# Editing a minibinder against a DUF1499 protein

The target is a DUF1499 domain-containing protein from Aurantimonadaceae.

Target sequence: MASPLETLWTRLAGPADQGPVDFAHLQRRSVPNDALAASPGAASGKVDLALPVYADAPDALLRRLDAYVAGDGNIERVDDRANPTYRRYVVRTRLLRFPDTVDAEALPAEGGGALLRLYARSQLGKGDFGANAKRLARWAAGLAGI

Starting binder, 78 residues: MDREELDFVDNQLRALEEEVEGMSPEVREFVRTLRRLFREAVRQYERGEISEEEFEEKFRAQKAAALRRLAREIERAR

Predicted starting complex, target first:
């Protein structure tokens, strides 16, 4: 059951899950409330955080990401599970429960392993004050084991 | 809690004030009240008058009360 504050956010801005993005045609937002992290060659346009090439197979990498985020009660996986190399999460901020969406997609890397792309975006507000980029940096550090 | 986290929350509340600027007086007043209550609790916390645990409890209670008031005001405007 959603808290009263979460219910209010839904009334003001719509459902917390903003739906999937198409990474192949991703357009960065005109307001500063999104962030993109990507392995080399996994995205075109502005990338806020470089990610490595991972040794995991693509679906194994996303299972490892899911295991990392499962320890945070403020993160809920919300994709339809139809694509084993794509996941989407709603992340809520601690005090105000503001909803953000993070899309994750893994691709096979040339030579083995996986490329990763992560896209984080706010639902409320025209600026995120760097929060989405910092979140992606934390997730990247978590995948690195540090 | 450190200053960076407190500033982030205040920035979220400011952004919310801008977002609701075109909405009903009740919603605008709710958001203004929430920011005022947050800033007051921050001042008490930074002065050492309340602990982090007391801050979280106080602000949680204040959010709940403000939301109940908003719900009543929406019903009356109906």
């Amino acid at each position: 059951m959603a808290s009263p504050l979460e219910t209010l956010w839904t009334r003001l801005a719509g459902p917390a899950d903003q739906g999937p993005v198409d990474f192949a045609h991703l357009q960065r937002r005109s307001v500063p409330n999104d962030a993109l992290a990507a392995s080399p060659g996994a995205a075109s346009g502005k990338v806020d955080l470089a990610l490595p090439v991972y040794a995991d197979a693509p679906d194994a990498l996303l299972r490892r990401l899911d295991a990392y985020v499962a320890g945070d009660g403020n993160i809920e996986r919300v994709d339809d599970r139809a694509n084993p190399t794509y996941r989407r999460y709603v992340v809520r901020t601690r005090l105000l429960r503001f909803p953000d969406t993070v899309d994750a997609e893994a691709l096979p890397a040339e030579g083995g392993g996986a490329l990763l792309r992560l896209y984080a975006r706010s639902q409320l507000g025209k600026g995120d004050f760097g929060a989405n980029a910092k979140r992606l940096a934390r997730w990247a550090a978590g995948l690195a084991g540090i | 809690m450190d200053r960076e986290e407190l500033d982030f929350v205040d920035n979220q509340l400011r952004a919310l004030e801008e977002e609701v600027e075109g909405m009903s007086p009740e919603v605008r007043e709710f958001v203004r009240t929430l920011r005022r209550l947050f800033r007051e609790a921050v001042r008490q916390y930074e002065r050492g008058e309340i602990s982090e645990e007391e801050f979280e409890e106080k602000f949680r209670a204040q959010k709940a009360a403000a939301l109940r008031r908003l719900a009543r005001e929406i019903e009356r405007a109906r």

Every structure and binding outcome here is a computed prediction, not a measurement.

## 1. Y45L + A71Y

Built from the starting sequence, the Y45L + A71Y variant is predicted to be a much stronger binder. In the binder's third helix, A71 makes no lasting contact, whereas tyrosine reaches a target helix and hydrogen-bonds to the backbone at P4 and L8. Position 45, in the second helix, stays off the interface. The tyrosine is the likelier contributor, though the edits are not separated. Both carry forward into the parent sequence, the best design so far.

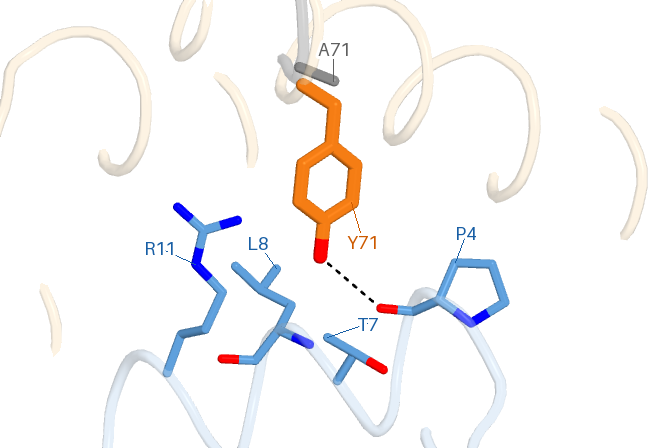
A71Y beside target P4, T7, L8 and R11, with the old side chain gray, the new one orange and target residues blue. Dashes in these pictures mark polar contacts in a single prediction; some don't hold up in repeat predictions, and the text doesn't count them.

## 2. I74L

All told, the I74L variant is predicted to bind more strongly. Isoleucine and leucine both just graze target R11, so the contacts do not explain the gain. Leucine generally suits a helix better and may steady the end of the third one. The edit is kept.

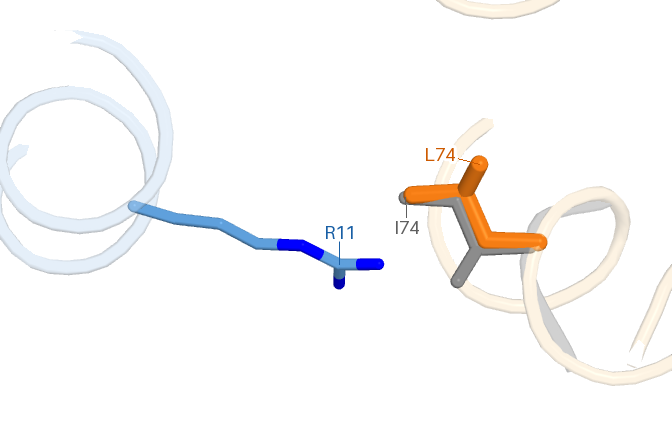
I74L beside target R11.

## 3. N11H + Q12E

After N11H + Q12E, the predicted affinity is far lower. In the binder's first helix, histidine keeps the contact with target F129 and adds a hydrogen bond to the target's G127 backbone. Glutamate, like glutamine, hydrogen-bonds to target T93 and lies against L96 and F98, but a charge may be costly among those nonpolar side chains. Binder A15 also loses target F129. Neither edit is kept.

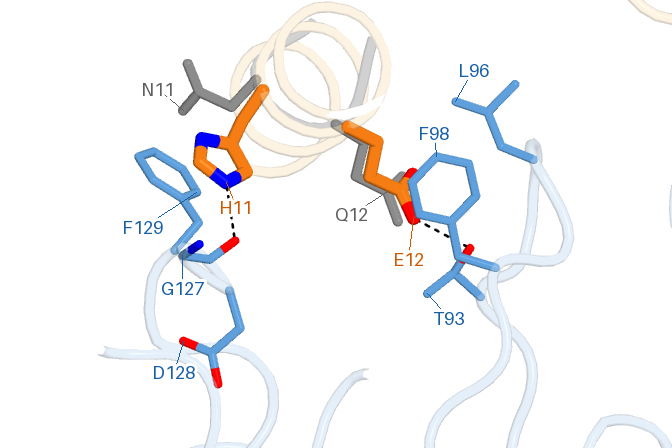
N11H + Q12E with target T93, L96, F98 and G127 to F129.

## 4. F8G + F38Y

Relative to the parent sequence, F8G + F38Y weakens the predicted association. Binder F8 rests against target F129 and A131, and glycine gives up that contact while probably loosening the first helix. Position 38, in the second helix, only brushes target L95 with either ring. That points toward F8G as the cause, and the pair is dropped.

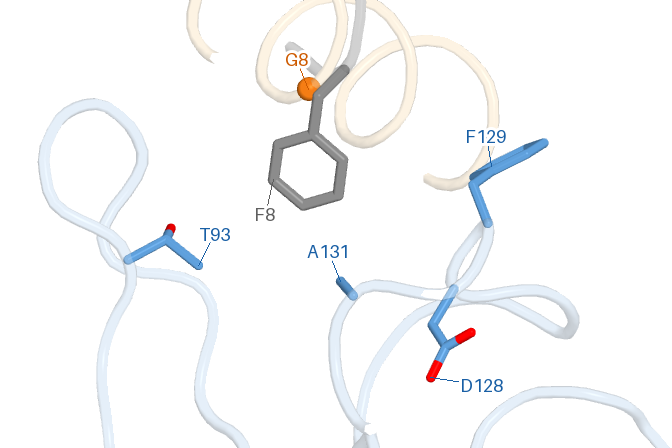
F8G with target T93, D128, F129 and A131.

## 5. N11H + E19A

With N11H + E19A in place, the binder is predicted to fall far short of the parent sequence. Histidine again meets target F129, while alanine gives up the light touch of binder E19 on target L124 and G125. Binder F8 and A15 lose target F129, and binder F59 loses target L96. E19 may help seat the first helix, but this pair cannot establish that. The parent sequence stands.

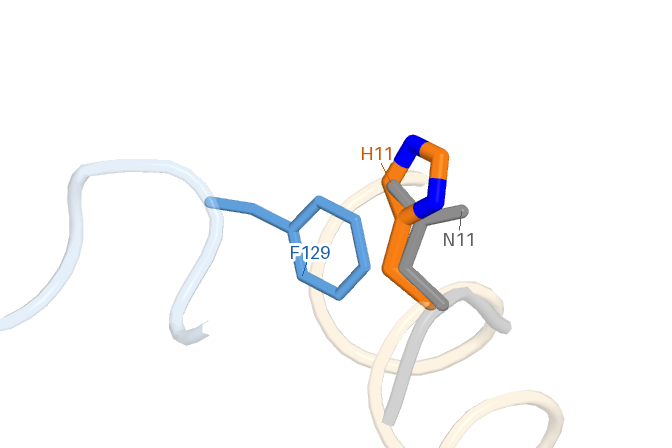
N11H beside target F129.

## 6. N11H + K63L

With N11H + K63L, the binder is expected to bind more tightly. Histidine still lies against target F129. In the third helix, lysine's hydrogen bond to the target's L95 backbone gives way to a hydrophobic contact between leucine and target L5. Binder F59 and R60 now meet target L95, although R60 also comes near the like-charged target R94.

Both edits carry forward. Since N11H appears in pairs with opposite outcomes, its partners probably account for the difference.

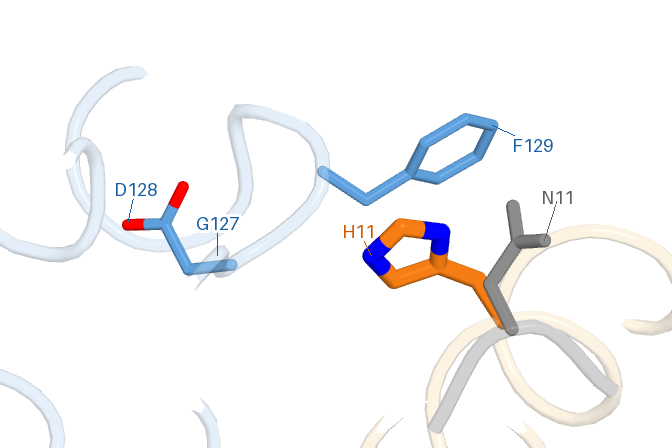
N11H with target G127, D128 and F129.

## 7. H11T

Made from the new parent sequence, the H11T variant is the weaker binder in the prediction. Threonine still touches target F129, but binder F8 no longer does. A flat histidine ring may fit this aromatic neighborhood better than a short, branched side chain. H11 stays.

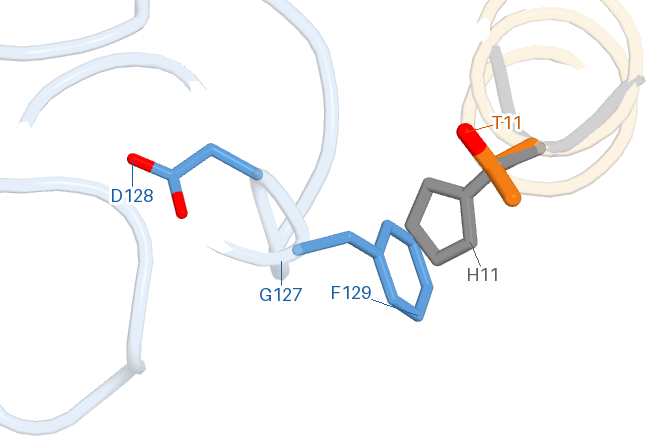
H11T with target G127, D128 and F129.

## 8. E56D

Overall, the E56D variant is predicted to bind about as well as the parent sequence. Either acid forms a salt bridge from the third helix to target R94, suggesting that this flexible arginine can accommodate a shorter partner. E56 is retained.

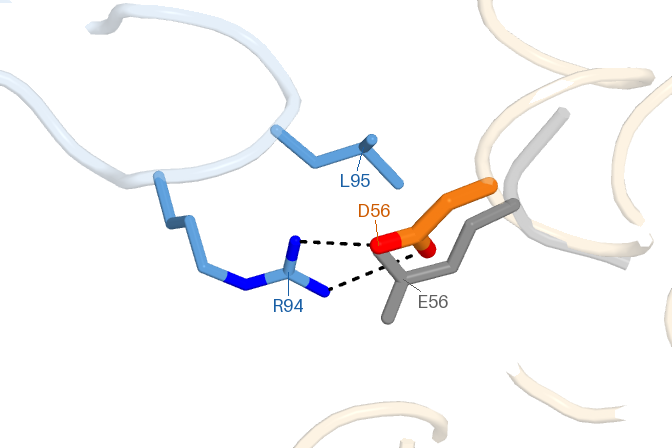
E56D with target R94 and L95.

## 9. F59Y

After F59Y, the modelled affinity is lower. Both rings sit against L95 in a target loop, so the contacts offer no clear reason. The added hydroxyl may be unwelcome in nonpolar surroundings. F59 stays.

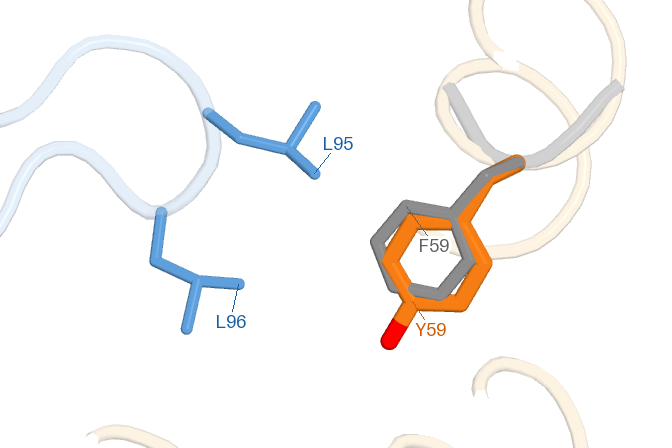
F59Y with target L95 and L96.

## 10. V9A + Y71R

Compared with the parent sequence, V9A + Y71R greatly weakens the predicted association. The variant has no reliably placed complex, so its contacts cannot be read. In the parent sequence, binder V9 nestles against target L95 and L96, while binder Y71 hydrogen-bonds to the target backbone and leans on P4 and R11. Alanine offers less hydrophobic surface, and arginine could repel target R11. Both edits are discarded.

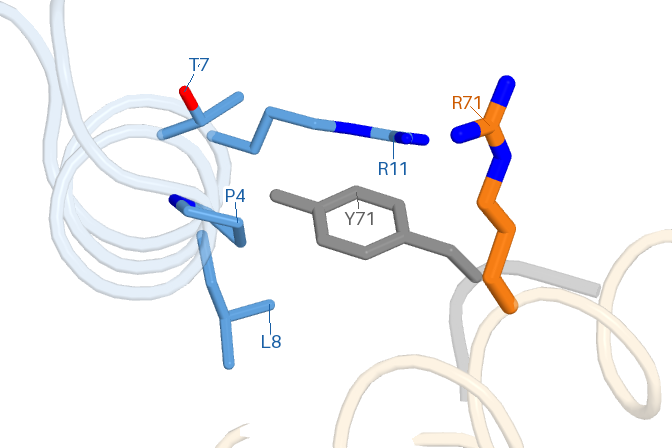
Y71R with target P4, T7, L8 and R11.

## 11. M1Q + Y71N

Carrying M1Q + Y71N, the binder is predicted to underperform the parent sequence. The binder's terminal M1 only skims target R94 and L95, so glutamine has little to lose. Asparagine, though able to hydrogen-bond, makes none of tyrosine's contacts, probably because it is too short. Binder F8, F59 and R60 lose contacts too. Neither edit is kept.

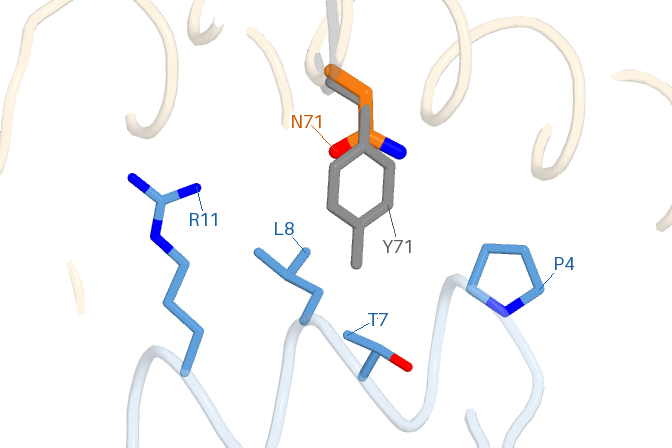
Y71N with target P4, T7, L8 and R11.

## 12. E56A + R60K

With E56A + R60K, the binder is expected to bind much less tightly. Alanine cannot form the salt bridge to target R94. Lysine avoids the close approach to that positive charge but hardly reaches target L95, which binder F59 also loses. Either the missing charge pair or the thinner packing could be responsible. The pair is dropped.

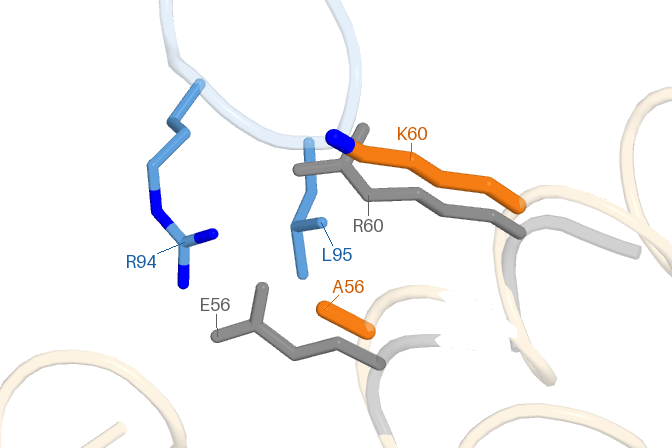
E56A + R60K with target R94 and L95.

## 13. Q62E + L63Y

Derived from the same parent sequence, the Q62E + L63Y variant is predicted to be the weaker binder. Position 62 stays clear of the target. Tyrosine keeps leucine's contact with target L5 and hydrogen-bonds to the target's L95 backbone, while binder R60 gains a hydrogen bond to the target's R94 backbone. These apparent gains leave the result unexplained, and the edits are not kept.

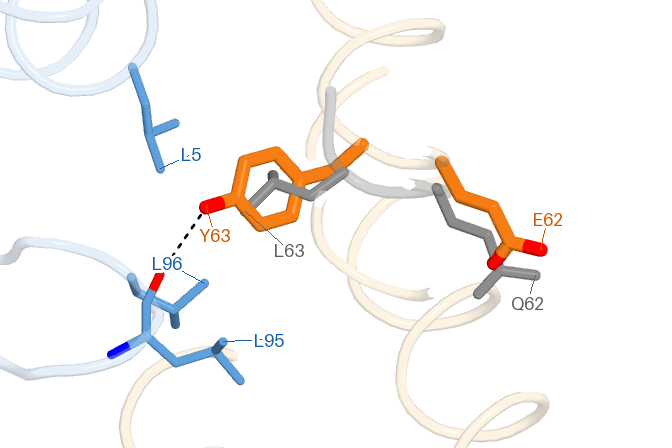
Q62E + L63Y with target L5, L95 and L96.

## 14. L70F + Y71F

On balance, the L70F + Y71F variant is predicted to bind more weakly. Binder F70 makes only slight contact with target L8, where leucine sat snugly. Binder F71 covers target P4, L8 and R11 but lacks the hydroxyl for backbone hydrogen bonding. Binder R78 also approaches the like-charged target R11. Any of these could contribute, and L70 and Y71 remain.

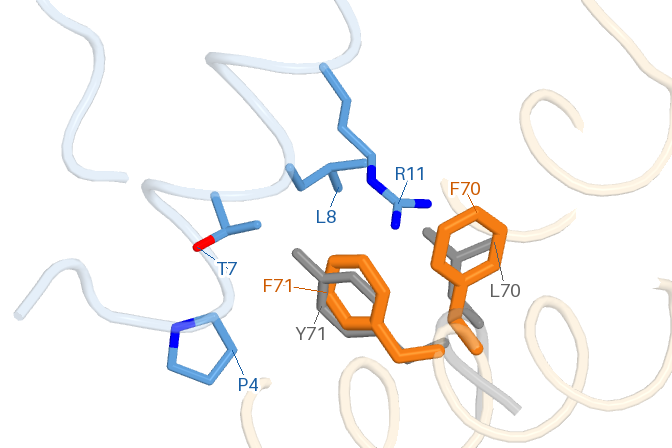
L70F + Y71F with target P4, T7, L8 and R11.

## 15. V9A + Y71A

After V9A + Y71A, the computed affinity is far lower. Binder A9 loses target L95 and scarcely reaches L96, and binder A71 has no stable contact. Binder V27 also slips off target L12, and binder R60 off target L95. Trimming side chains at separate patches plausibly loosens the whole interface. The parent sequence is unchanged.

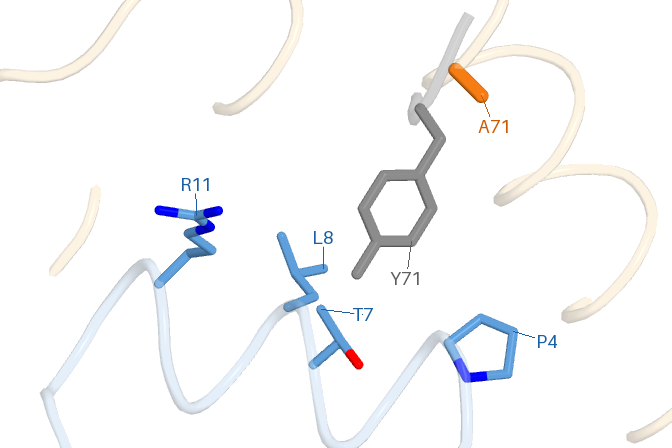
Y71A with target P4, T7, L8 and R11.

## 16. E5W

Against the parent sequence, E5W weakens the predicted association. Glutamate in the first helix forms a salt bridge with target R94. Tryptophan instead lies across target R94 and L95, and binder V9 loses its contact with that leucine. Bulk seems a poor substitute for charge here, so E5 stays.

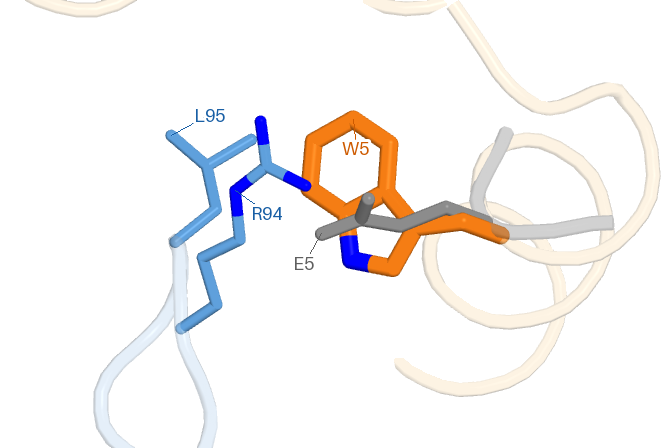
E5W with target R94 and L95.

## 17. V9T + E56V

With V9T + E56V in place, the binder is predicted to do much worse than the parent sequence. Threonine keeps valine's contacts but brings a hydroxyl to the nonpolar target L95 and L96. Valine at 56 forfeits the salt bridge to target R94. Both changes are plausible costs, and neither is kept.

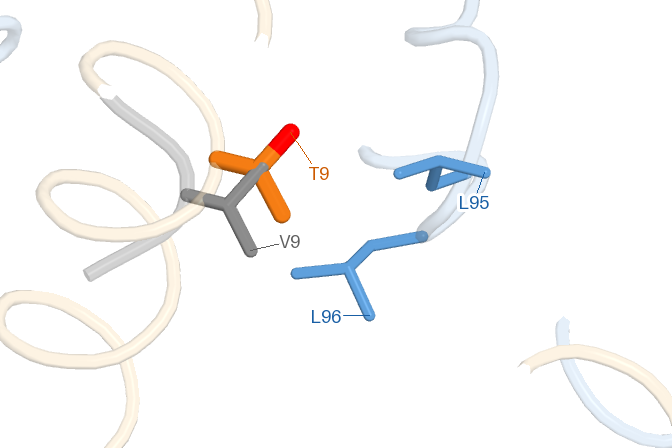
V9T with target L95 and L96.

## 18. F59G

With F59G, the binder is expected to bind far less tightly. Glycine removes the ring that rests on target L95. Binder R60 loses that leucine too, and binder L67 loses target L8. The spread of these losses suggests that F59 also helps hold the third helix in position. The edit is rejected.

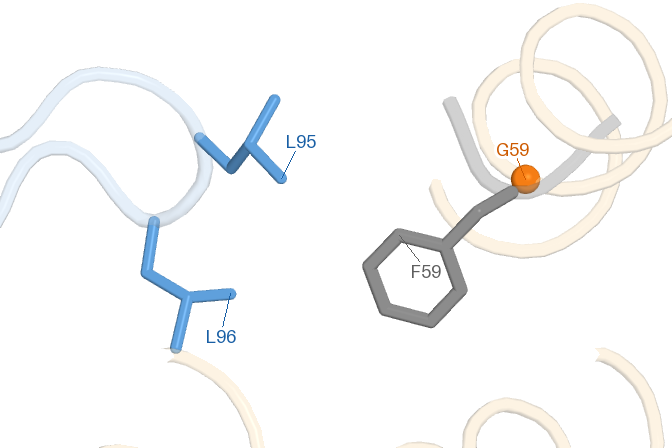
F59G with target L95 and L96.

## What this target wants from a binder

The best design is variant 6, which carries N11H + Y45L + K63L + A71Y + I74L. It is predicted to bind much more strongly than the starting sequence, with a confidently modelled interface.

Final binder: MDREELDFVDHQLRALEEEVEGMSPEVREFVRTLRRLFREAVRQLERGEISEEEFEEKFRAQLAAALRRLYRELERAR

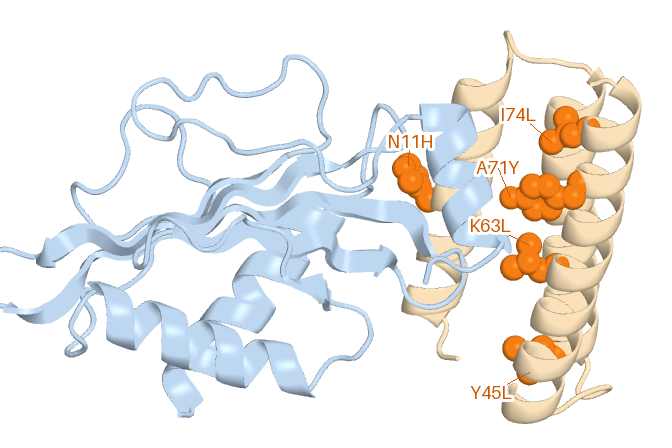
The final complex, with the target pale blue, the binder pale orange and side chains that differ from the start as orange spheres.

At the target's R94 to L96 loop, the predictions favor acids for the arginine and nonpolar side chains for the leucines. That means glutamate at binder position 5, either acid at 56, valine at 9 and phenylalanine at 59. Single edits support the choices at 5 and 59 and the equivalence of the acids at 56, while the case for V9 rests on paired edits.

Along the target's N-terminal helix, they favor hydrophobic cover from binder L63, L67 and L70, with leucine at 74. Tyrosine at 71 offers both a ring and a hydroxyl that reaches the backbone. Every variant replacing it is predicted to be weaker, though each carries another edit.

Around target F129, they favor rings at binder positions 8 and 11. Nearby, the best design keeps a neutral Q12 hydrogen-bonded to target T93, and E19 hydrogen-bonded to the target's G125 backbone.

The predictions disfavor glycine or alanine in place of these interface side chains, new hydroxyls or charges against the target's nonpolar patches, and the loss of either acid facing target R94. Extra bulk or hydrogen bonding does not by itself ensure tighter predicted binding.